# Reading a minibinder's interface with ferredoxin–NADP(+) reductase

The starting design is a 91-residue minibinder with no reliably predicted position on its target, ferredoxin–NADP(+) reductase from Pseudomonadota. All structures and binding outcomes here come from computation, not measurement.

Starting design: EIDYFTFQDFLRLINQNPEFFREFKRAAESDPELARRLGRRFKRYIEEQGYDPEAFAEHLLFYWQQYKDEEDDDILNYSEARVELLIRALR

Target: MNTLATRNADLPRSTTQTVTAVRRWTDTLLSLRIDRPDGFRFSPGHYVKLGLPAGADDAVWRPYSIVSVEADDELEFLIVLIPGGAFSEALAGIEPGHPVMLSSSIFGFFLEPQLSPGDTLWMLATGTGLGPYVSLLRTPGALDRYRRLILVHSVRLAAELAYRDELEALAVTDTRLRYLPIVTREAGASALSGRIPALIADGTLAQHAQTPLDPATGRVMVCGNPDFTTDMRALLNARDFVPCRRGNAGSMLFEKYW

A model of the two together, with the target as the first chain:
């Protein structure tokens, strides 16, 4: 159906923003910055839909976590391009000055304050699941309640370790932070190798983090592809971590990306 | 100026209306016309609060998709068919 020129109740309300910067980590992984509309408010863990034209009178919308912070004049997103998709083809050529649509809905319940008080925050990510953690780590005061911060980021190739230099620098200045990158398809590219669930199961991750993964003291955020979140949910449930629900603080949170 | 709808707004609307979600769930099983009427009443309620019913529907679908395999939500333990029926009524 090609009636998108006509506004109706099913179309999201949106604004048109301008791309201000593009950083390309790989051919298929980029960070996009856009100007920020007046009155736009968010918390680390929120995401929005970005819209791009996809044909004559059509637009395609995709959700992306906000990587920037409230103090920033711009919004930043970490985006993986899926080959062969209309949205990915339109986004592949994106440059500063190009328009992008931004939905009025601000989504997400991947919000750190939902976690009950704990000693150690484990931030576990695959791929672009890193985004919410960059927003949290960039936000002054957001993680002050934790004595330890463990950031684990698993990617296929070393070039996909977005924000690596920034995160390494942060780990030097914030002694609570232990940044543990994992590169699964390049031998020797990271100190840890293998998949996060397996590294938890065999104790290797806790050894490198120098602290146990324990529901009494640990609070866990998990963000990544559906297989990763499924495996982690089963593993953490078996270790007596408790999910956050409406009005009920827990010790683990999940966000899967599509 | 644009009105932004957040996850906290979504949670507030659910937590303030537990009877609606329970009534809708029961009606969706046995009385689709009642379910549609309940849904349209809730749509009007959302609009009266100053929110976009589509924004609520988007958050509902997202929330349900994240937690559909969890069995401990006392209000939104919905089948896919019930979620679809509610979303359709909100649109």
């Amino acid at each position: 159906m090609n009636t998108l020129a006509t506004r109706n109740a099913d179309l999201p309300r949106s604004t048109t923003q301008t791309v201000t910067a593009v950083r390309r980590w790989t051919d298929t992984l980029l960070s996009l910055r856009i100007d920020r509309p007046d009155g736009f408010r968010f918390s680390p863990g929120h995401y929005v839909k970005l819209g791009l034209p996809a044909g004559a009178d059509d637009a395609v919308w995709r959700p992306y976590s906000i990587v920037s912070v409230e103090a920033d004049d711009e919004l930043e997103f970490l985006i993986v391009l899926i080959p062969g998709g209309a949205f990915s083809e339109a986004l592949a050529g994106i440059e500063p000055g190009h328009p992008v649509m931004l939905s009025s809905s601000i989504f997400g319940f991947f919000l750190e304050p939902q976690l009950s008080p704990g000693d150690t925050l484990w931030m576990l990510a695959t791929g672009t699941g890193l985004g919410p953690y960059v927003s949290l780590l960039r936000t002054p005061g957001a993680l002050d309640r934790y004595r330890r911060l463990i950031l684990v980021h698993s990617v296929r190739l070393a070039a996909e370790l977005a924000y690596r230099d920034e995160l390494e620098a942060l780990a030097v200045t914030d002694t609570r932070l232990r940044y543990l990158p994992i590169v699964t398809r390049e031998a020797g590219a990271s100190a840890l190798s293998g998949r996060i669930p397996a590294l938890i199961a065999d104790g290797t991750l806790a050894q490198h983090a120098q602290t146990p993964l324990d529901p009494a003291t640990g609070r866990v955020m998990v963000c990544g592809n559906p297989d990763f979140t499924t495996d982690m949910r089963a593993l953490l449930n078996a270790r007596d971590f408790v999910p956050c629900r409406r009005g009920n603080a827990g010790s683990m949170l999940f966000e899967k990306y599509w | 100026e644009i009105d932004y709808f957040t996850f906290q707004d979504f949670l507030r609307l659910i937590n303030q209306n537990p009877e609606f979600f329970r009534e809708f769930k029961r009606a969706a099983e046995s009385d689709p016309e009642l379910a549609r009427r309940l849904g349209r009443r809730f749509k009007r309620y959302i609009e009266e609060q100053g929110y976009d019913p589509e924004a609520f529907a988007e958050h509902l679908l997202f929330y349900w998709q994240q937690y559909k395999d969890e069995e401990d939500d006392d209000i939104l333990n919905y089948s896919e068919a019930r979620v679809e029926l509610l979303i359709r009524a909100l649109r």

Each step makes one or more replacements in the current lead, the best design so far, and compares the variant with it. Replacements always refer to binder residues.

## The binder's loops and first helix

Step 1 is D72L, at a loop aspartate with no dependable target contacts. Is it good or bad for predicted binding?

Result: Bad. The variant has no reliable pose either, so contacts cannot explain the cost of trading a charge for a hydrophobic group.

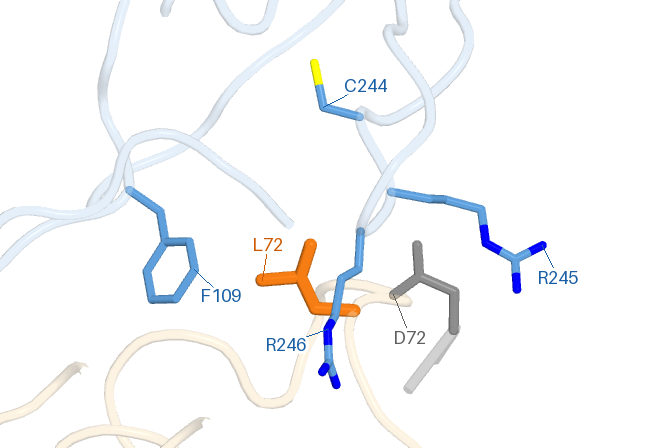
D72L near target F109, R245 and R246, with the old binder laid onto the new pose, the old side chain gray, the new one orange and target residues blue. Only one of the repeated predictions is pictured each time, with dashes for its possible hydrogen bonds; some don't hold up in repeat predictions, and the text doesn't count them.

Step 2, Q8F, puts an aromatic ring in helix 1, where the glutamine has no established partner. Is it predicted to strengthen or weaken binding?

Result: Predicted to weaken it. The binder's placement stays uncertain, and so does the cause.

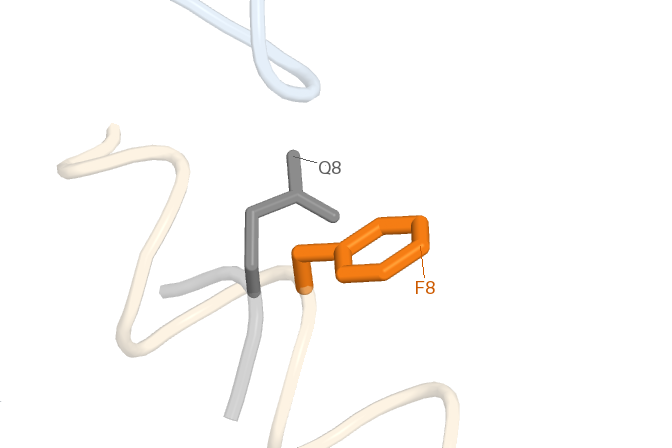
Q8F, with the old binder overlaid on the new pose and no target residue close enough to draw.

Step 3, F5W, enlarges an aromatic loop residue whose contacts are unknown. Does it leave predicted binding unchanged?

Result: No, it goes down. The model still cannot place the binder, leaving tryptophan's effect unexplained.

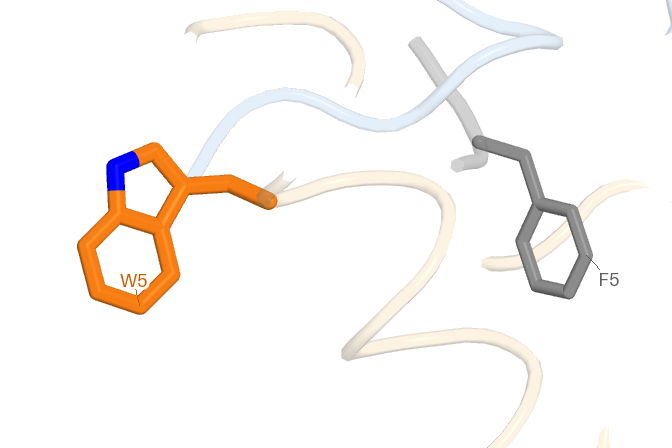
F5W, with the old binder overlaid on the new pose and no target residue within drawing range.

Step 4, N15Q, lengthens an amide side chain in helix 1 that has no assignable contacts. Is it bad news for modelled binding?

Result: Yes, modelled binding suffers. The chemical change is modest, but no trustworthy pose shows why it matters.

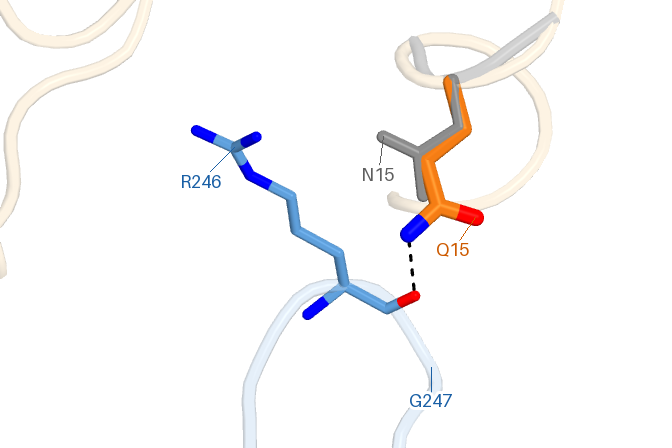
N15Q near target R246 and G247, with the old binder overlaid on the new pose.

Step 5, Y4N, exchanges a loop tyrosine, also without established partners, for a small amide. Good or bad for predicted binding?

Result: Bad. Again there is no settled interface to interpret, and the starting design remains the current lead.

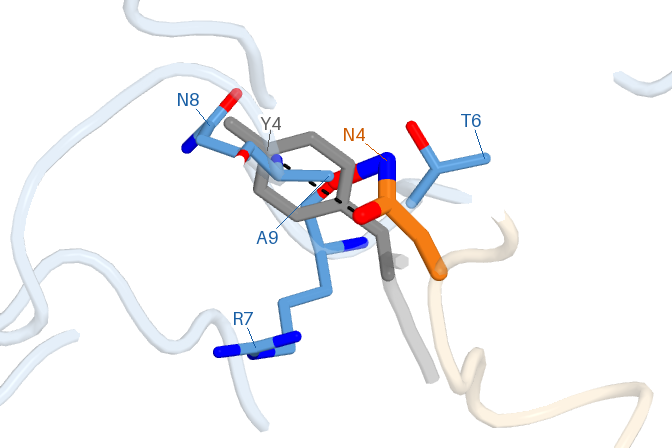
Y4N near target T6, R7, N8 and A9, with the old binder overlaid on the new pose.

## The binder's helices and the target surface

Step 6 pairs L11K in helix 1 with F62A in helix 4, replacing two hydrophobic residues whose contacts are undetermined. Is the pair predicted to strengthen or weaken binding?

Result: Predicted to strengthen it greatly, and both replacements enter the current lead. The binder now takes a definite position, with its A62 against target F107 and its K11 making no consistent target contact. Alanine may make room for the target's ring, while lysine may suit an exposed site better than leucine. Because they arrive together, neither can take the credit alone.

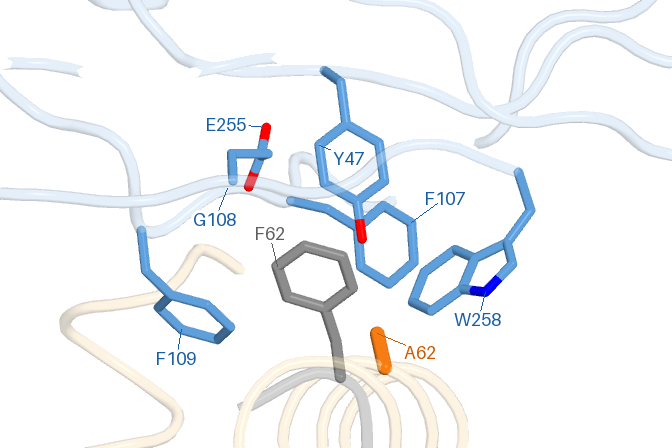
F62A with target Y47, F107, G108, F109, E255 and W258.

Step 7 is Q66E. This helix 4 glutamine rests against target E255 and K256 and hydrogen-bonds to the latter's backbone. Does the replacement leave predicted binding unchanged?

Result: No, it falls. The glutamate touches target F109 but lies near the negative charge of target E255. The binder shifts, gaining contacts with target G39 and R246 while its N-terminus loses contacts with target T6 and L11. Charge repulsion and the loss of glutamine's hydrogen-bond donor probably both contribute.

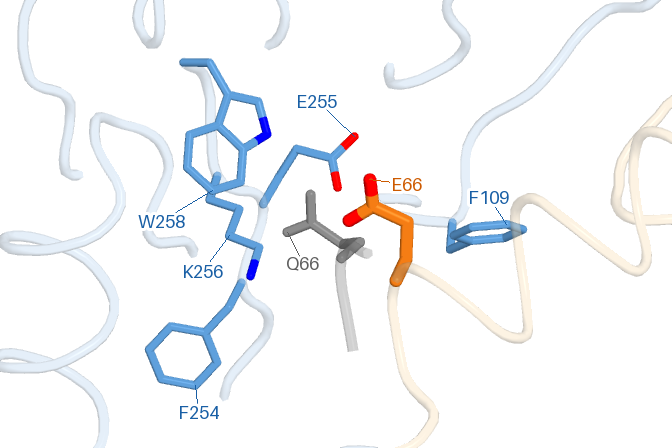
Q66E with target F109, F254, E255, K256 and W258.

Step 8 is E58I, at a helix 4 glutamate that leans on target F107. Frankly, is this bad news for predicted binding?

Result: Yes, it suffers badly, and the binder can no longer be placed reliably. An aromatic neighbor does not necessarily call for a hydrophobic partner. Glutamate may offer a useful combination of carbons for packing and a charged tip suited to water.

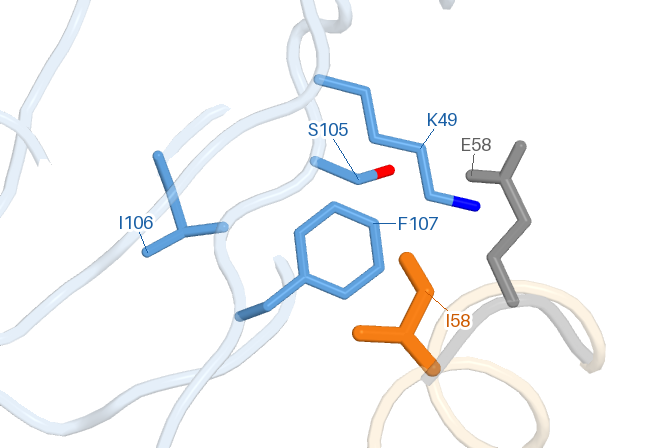
E58I with target K49, S105, I106 and F107.

## Around the target's N-terminal segment

Step 9, Y4F, removes the hydroxyl from a loop tyrosine nestled among target L11, F40, S104 and I106. Good or bad for modelled binding?

Result: Bad. Phenylalanine touches the same residues, so the contacts do not explain the decline. Together with Y4N, this suggests that the position prefers a ring and a polar tip in combination.

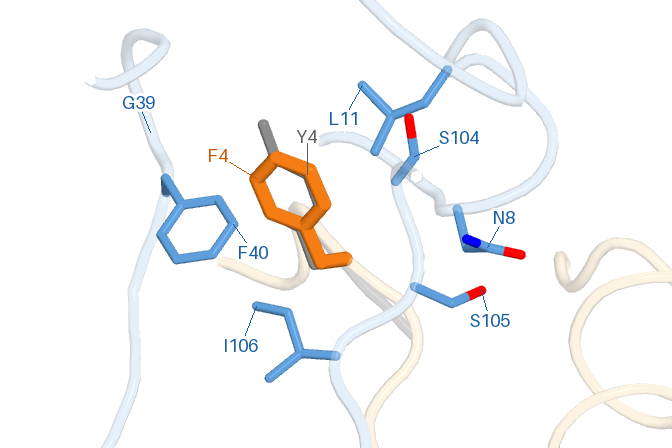
Y4F with target L11, G39, F40, S104 and I106.

Step 10 is E54F, at a helix 4 glutamate lying against target R13. Is it predicted to strengthen or weaken binding?

Result: Predicted to weaken it sharply, with no dependable pose remaining. An acidic side chain probably suits the positively charged arginine better than a bulky ring does, even though the modelled contact is not a salt bridge.

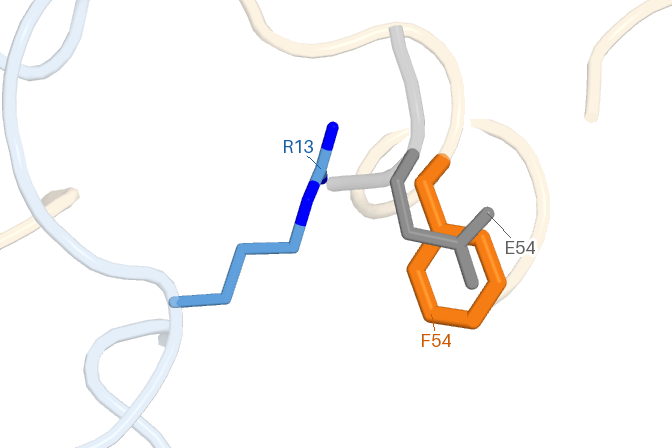
E54F with target R13.

Step 11 is D3V. This loop aspartate touches target R7, and its backbone hydrogen-bonds to that of target T6. Does the replacement leave predicted binding unchanged?

Result: No, it goes up, and D3V joins the current lead. The old contacts give way to a hydrogen bond from the valine's backbone to target N8, and binder Y4 gains contact with target G39. Valine favors an extended backbone, so it may help by shaping the loop.

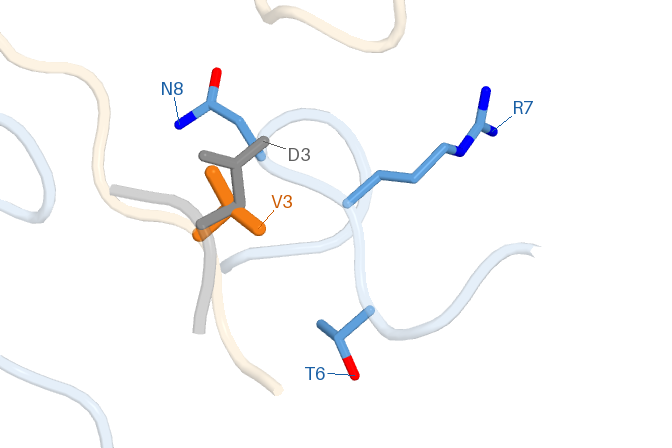
D3V with target T6, R7 and N8.

## Along the target loop from S104 to L111

Step 12 is H59V. This helix 4 histidine hydrogen-bonds to the backbone of target I106 and sits against target F107. Is the replacement bad news for modelled binding?

Result: Yes, modelled binding drops steeply. Valine still touches target F107, but its side chain cannot hydrogen-bond. The binder moves, gaining contacts that include a salt bridge from its E58 to target R13, while its Q65 loses a backbone hydrogen bond to target K256. The histidine's bond likely holds the helix in register in a way that packing alone cannot.

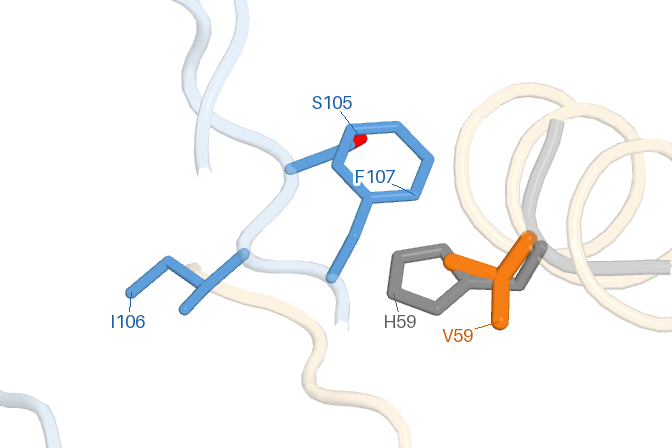
H59V with target S105, I106 and F107.

Step 13, F5G, removes the side chain from a loop residue whose backbone hydrogen-bonds to the backbone of target I106. Good or bad for predicted binding?

Result: Very bad, and the pose becomes uncertain. Glycine could form the same bond, but its flexibility may let the loop wander. Tryptophan also fares worse here in the starting design, so bulk alone is unlikely to be the requirement.

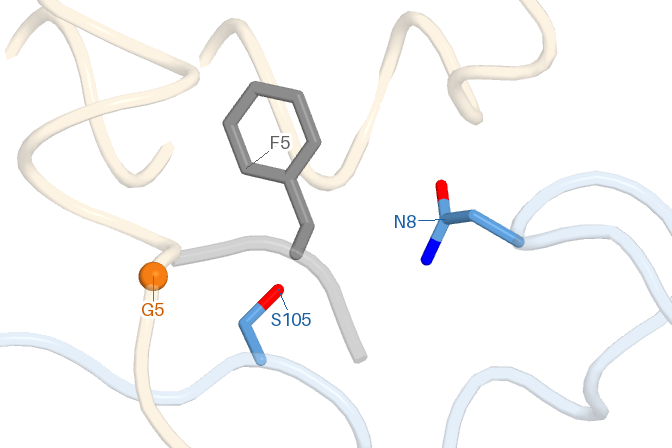
F5G near target N8 and S105, with the variant overlaid on the earlier design's pose.

Step 14 is F7S, at a helix 1 phenylalanine in contact with target G108, F109 and L111. Is it predicted to strengthen or weaken binding?

Result: Predicted to strengthen it greatly, so F7S is carried into the current lead. Serine hydrogen-bonds to target H46 and the backbone of target G108, pairs backbone to backbone with target I106, and fits against target F107, G108 and F109. Binder Q8 and H59 gain hydrogen bonds to target H46 and S105, respectively, and binder K11 reaches target F109. The small polar side chain probably lets the helix settle closer, satisfying groups that a phenyl ring cannot.

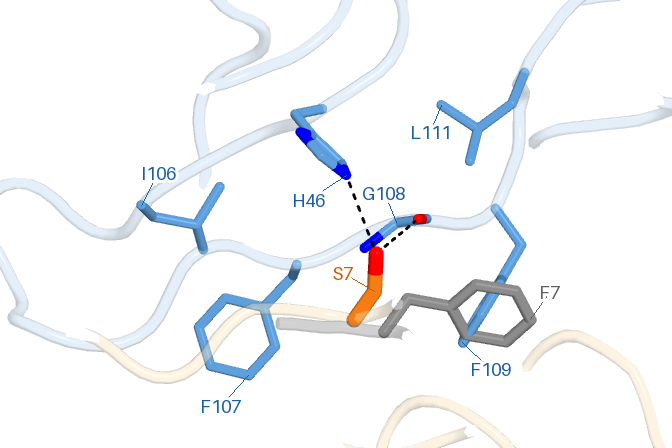
F7S with target H46, I106, F107, G108, F109 and L111.

Step 15, E58F, places a ring at the helix 4 glutamate that adjoins target F107. Does it leave predicted binding unchanged?

Result: No, it declines. The pose shifts, and the ring meets target D10, L11 and P12 instead. Binder Y4 and Q8 gain contacts, but binder I2 loses target P12, S14 and S104. Both hydrophobic replacements at position 58 disturb the pose, suggesting that glutamate's polarity helps maintain it.

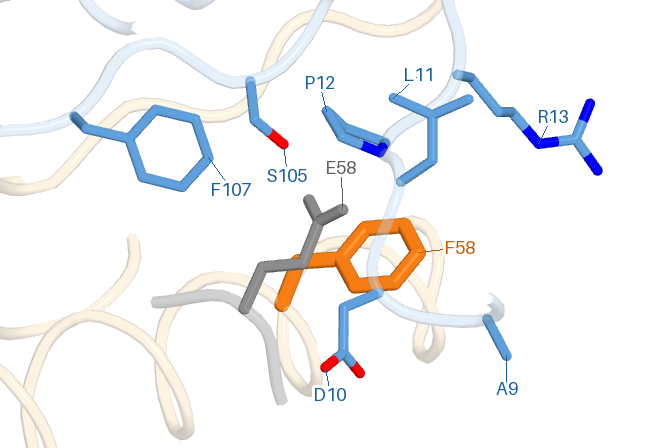
E58F with target D10, L11, P12, R13 and F107.

## The interface as a whole

The best design in the series comes from step 14 and carries D3V, F7S, L11K and F62A. Its predicted binding is far better than the starting design's, and its interface is modelled with confidence.

Final design: EIVYFTSQDFKRLINQNPEFFREFKRAAESDPELARRLGRRFKRYIEEQGYDPEAFAEHLLAYWQQYKDEEDDDILNYSEARVELLIRALR

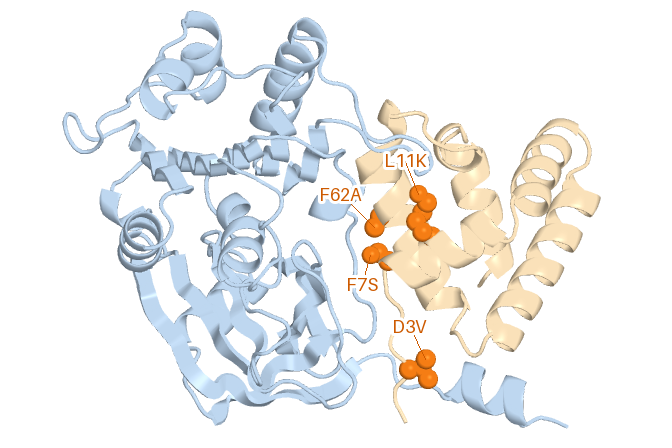
The final complex, with the target pale blue, the binder pale orange and side chains that differ from the start as orange spheres.

The predictions favor a binder that follows the target's S104–F109 stretch closely. In the binder's N-terminal loop, F5 forms backbone hydrogen bonds with target S104 and I106, while I2, V3 and Y4 supply packing. Valine is preferred to aspartate at position 3, and tyrosine at 4 and phenylalanine at 5 outrank the alternatives tried.

In helix 1, they favor a small hydrogen-bonding residue at position 7, with binder Q8 engaging target H46 and binder F10 and K11 covering target F109. In helix 4, they favor glutamates at 54 and 58, a hydrogen-bonding histidine at 59 and a neutral amide at 66. Alanine at 62 is supported only together with lysine at 11. Binder Y63 and Y67 also meet target F109, and binder D52 and E70 form salt bridges with target R13 and R233, respectively, though no step tests these positions.

The predictions argue against a negative charge beside target E255, glycine at binder position 5, a bulky ring at 7, and hydrophobic replacements at 54, 58 or 59. Even around the target's aromatic residues, they favor close fit and well-placed polar groups over added hydrophobic bulk.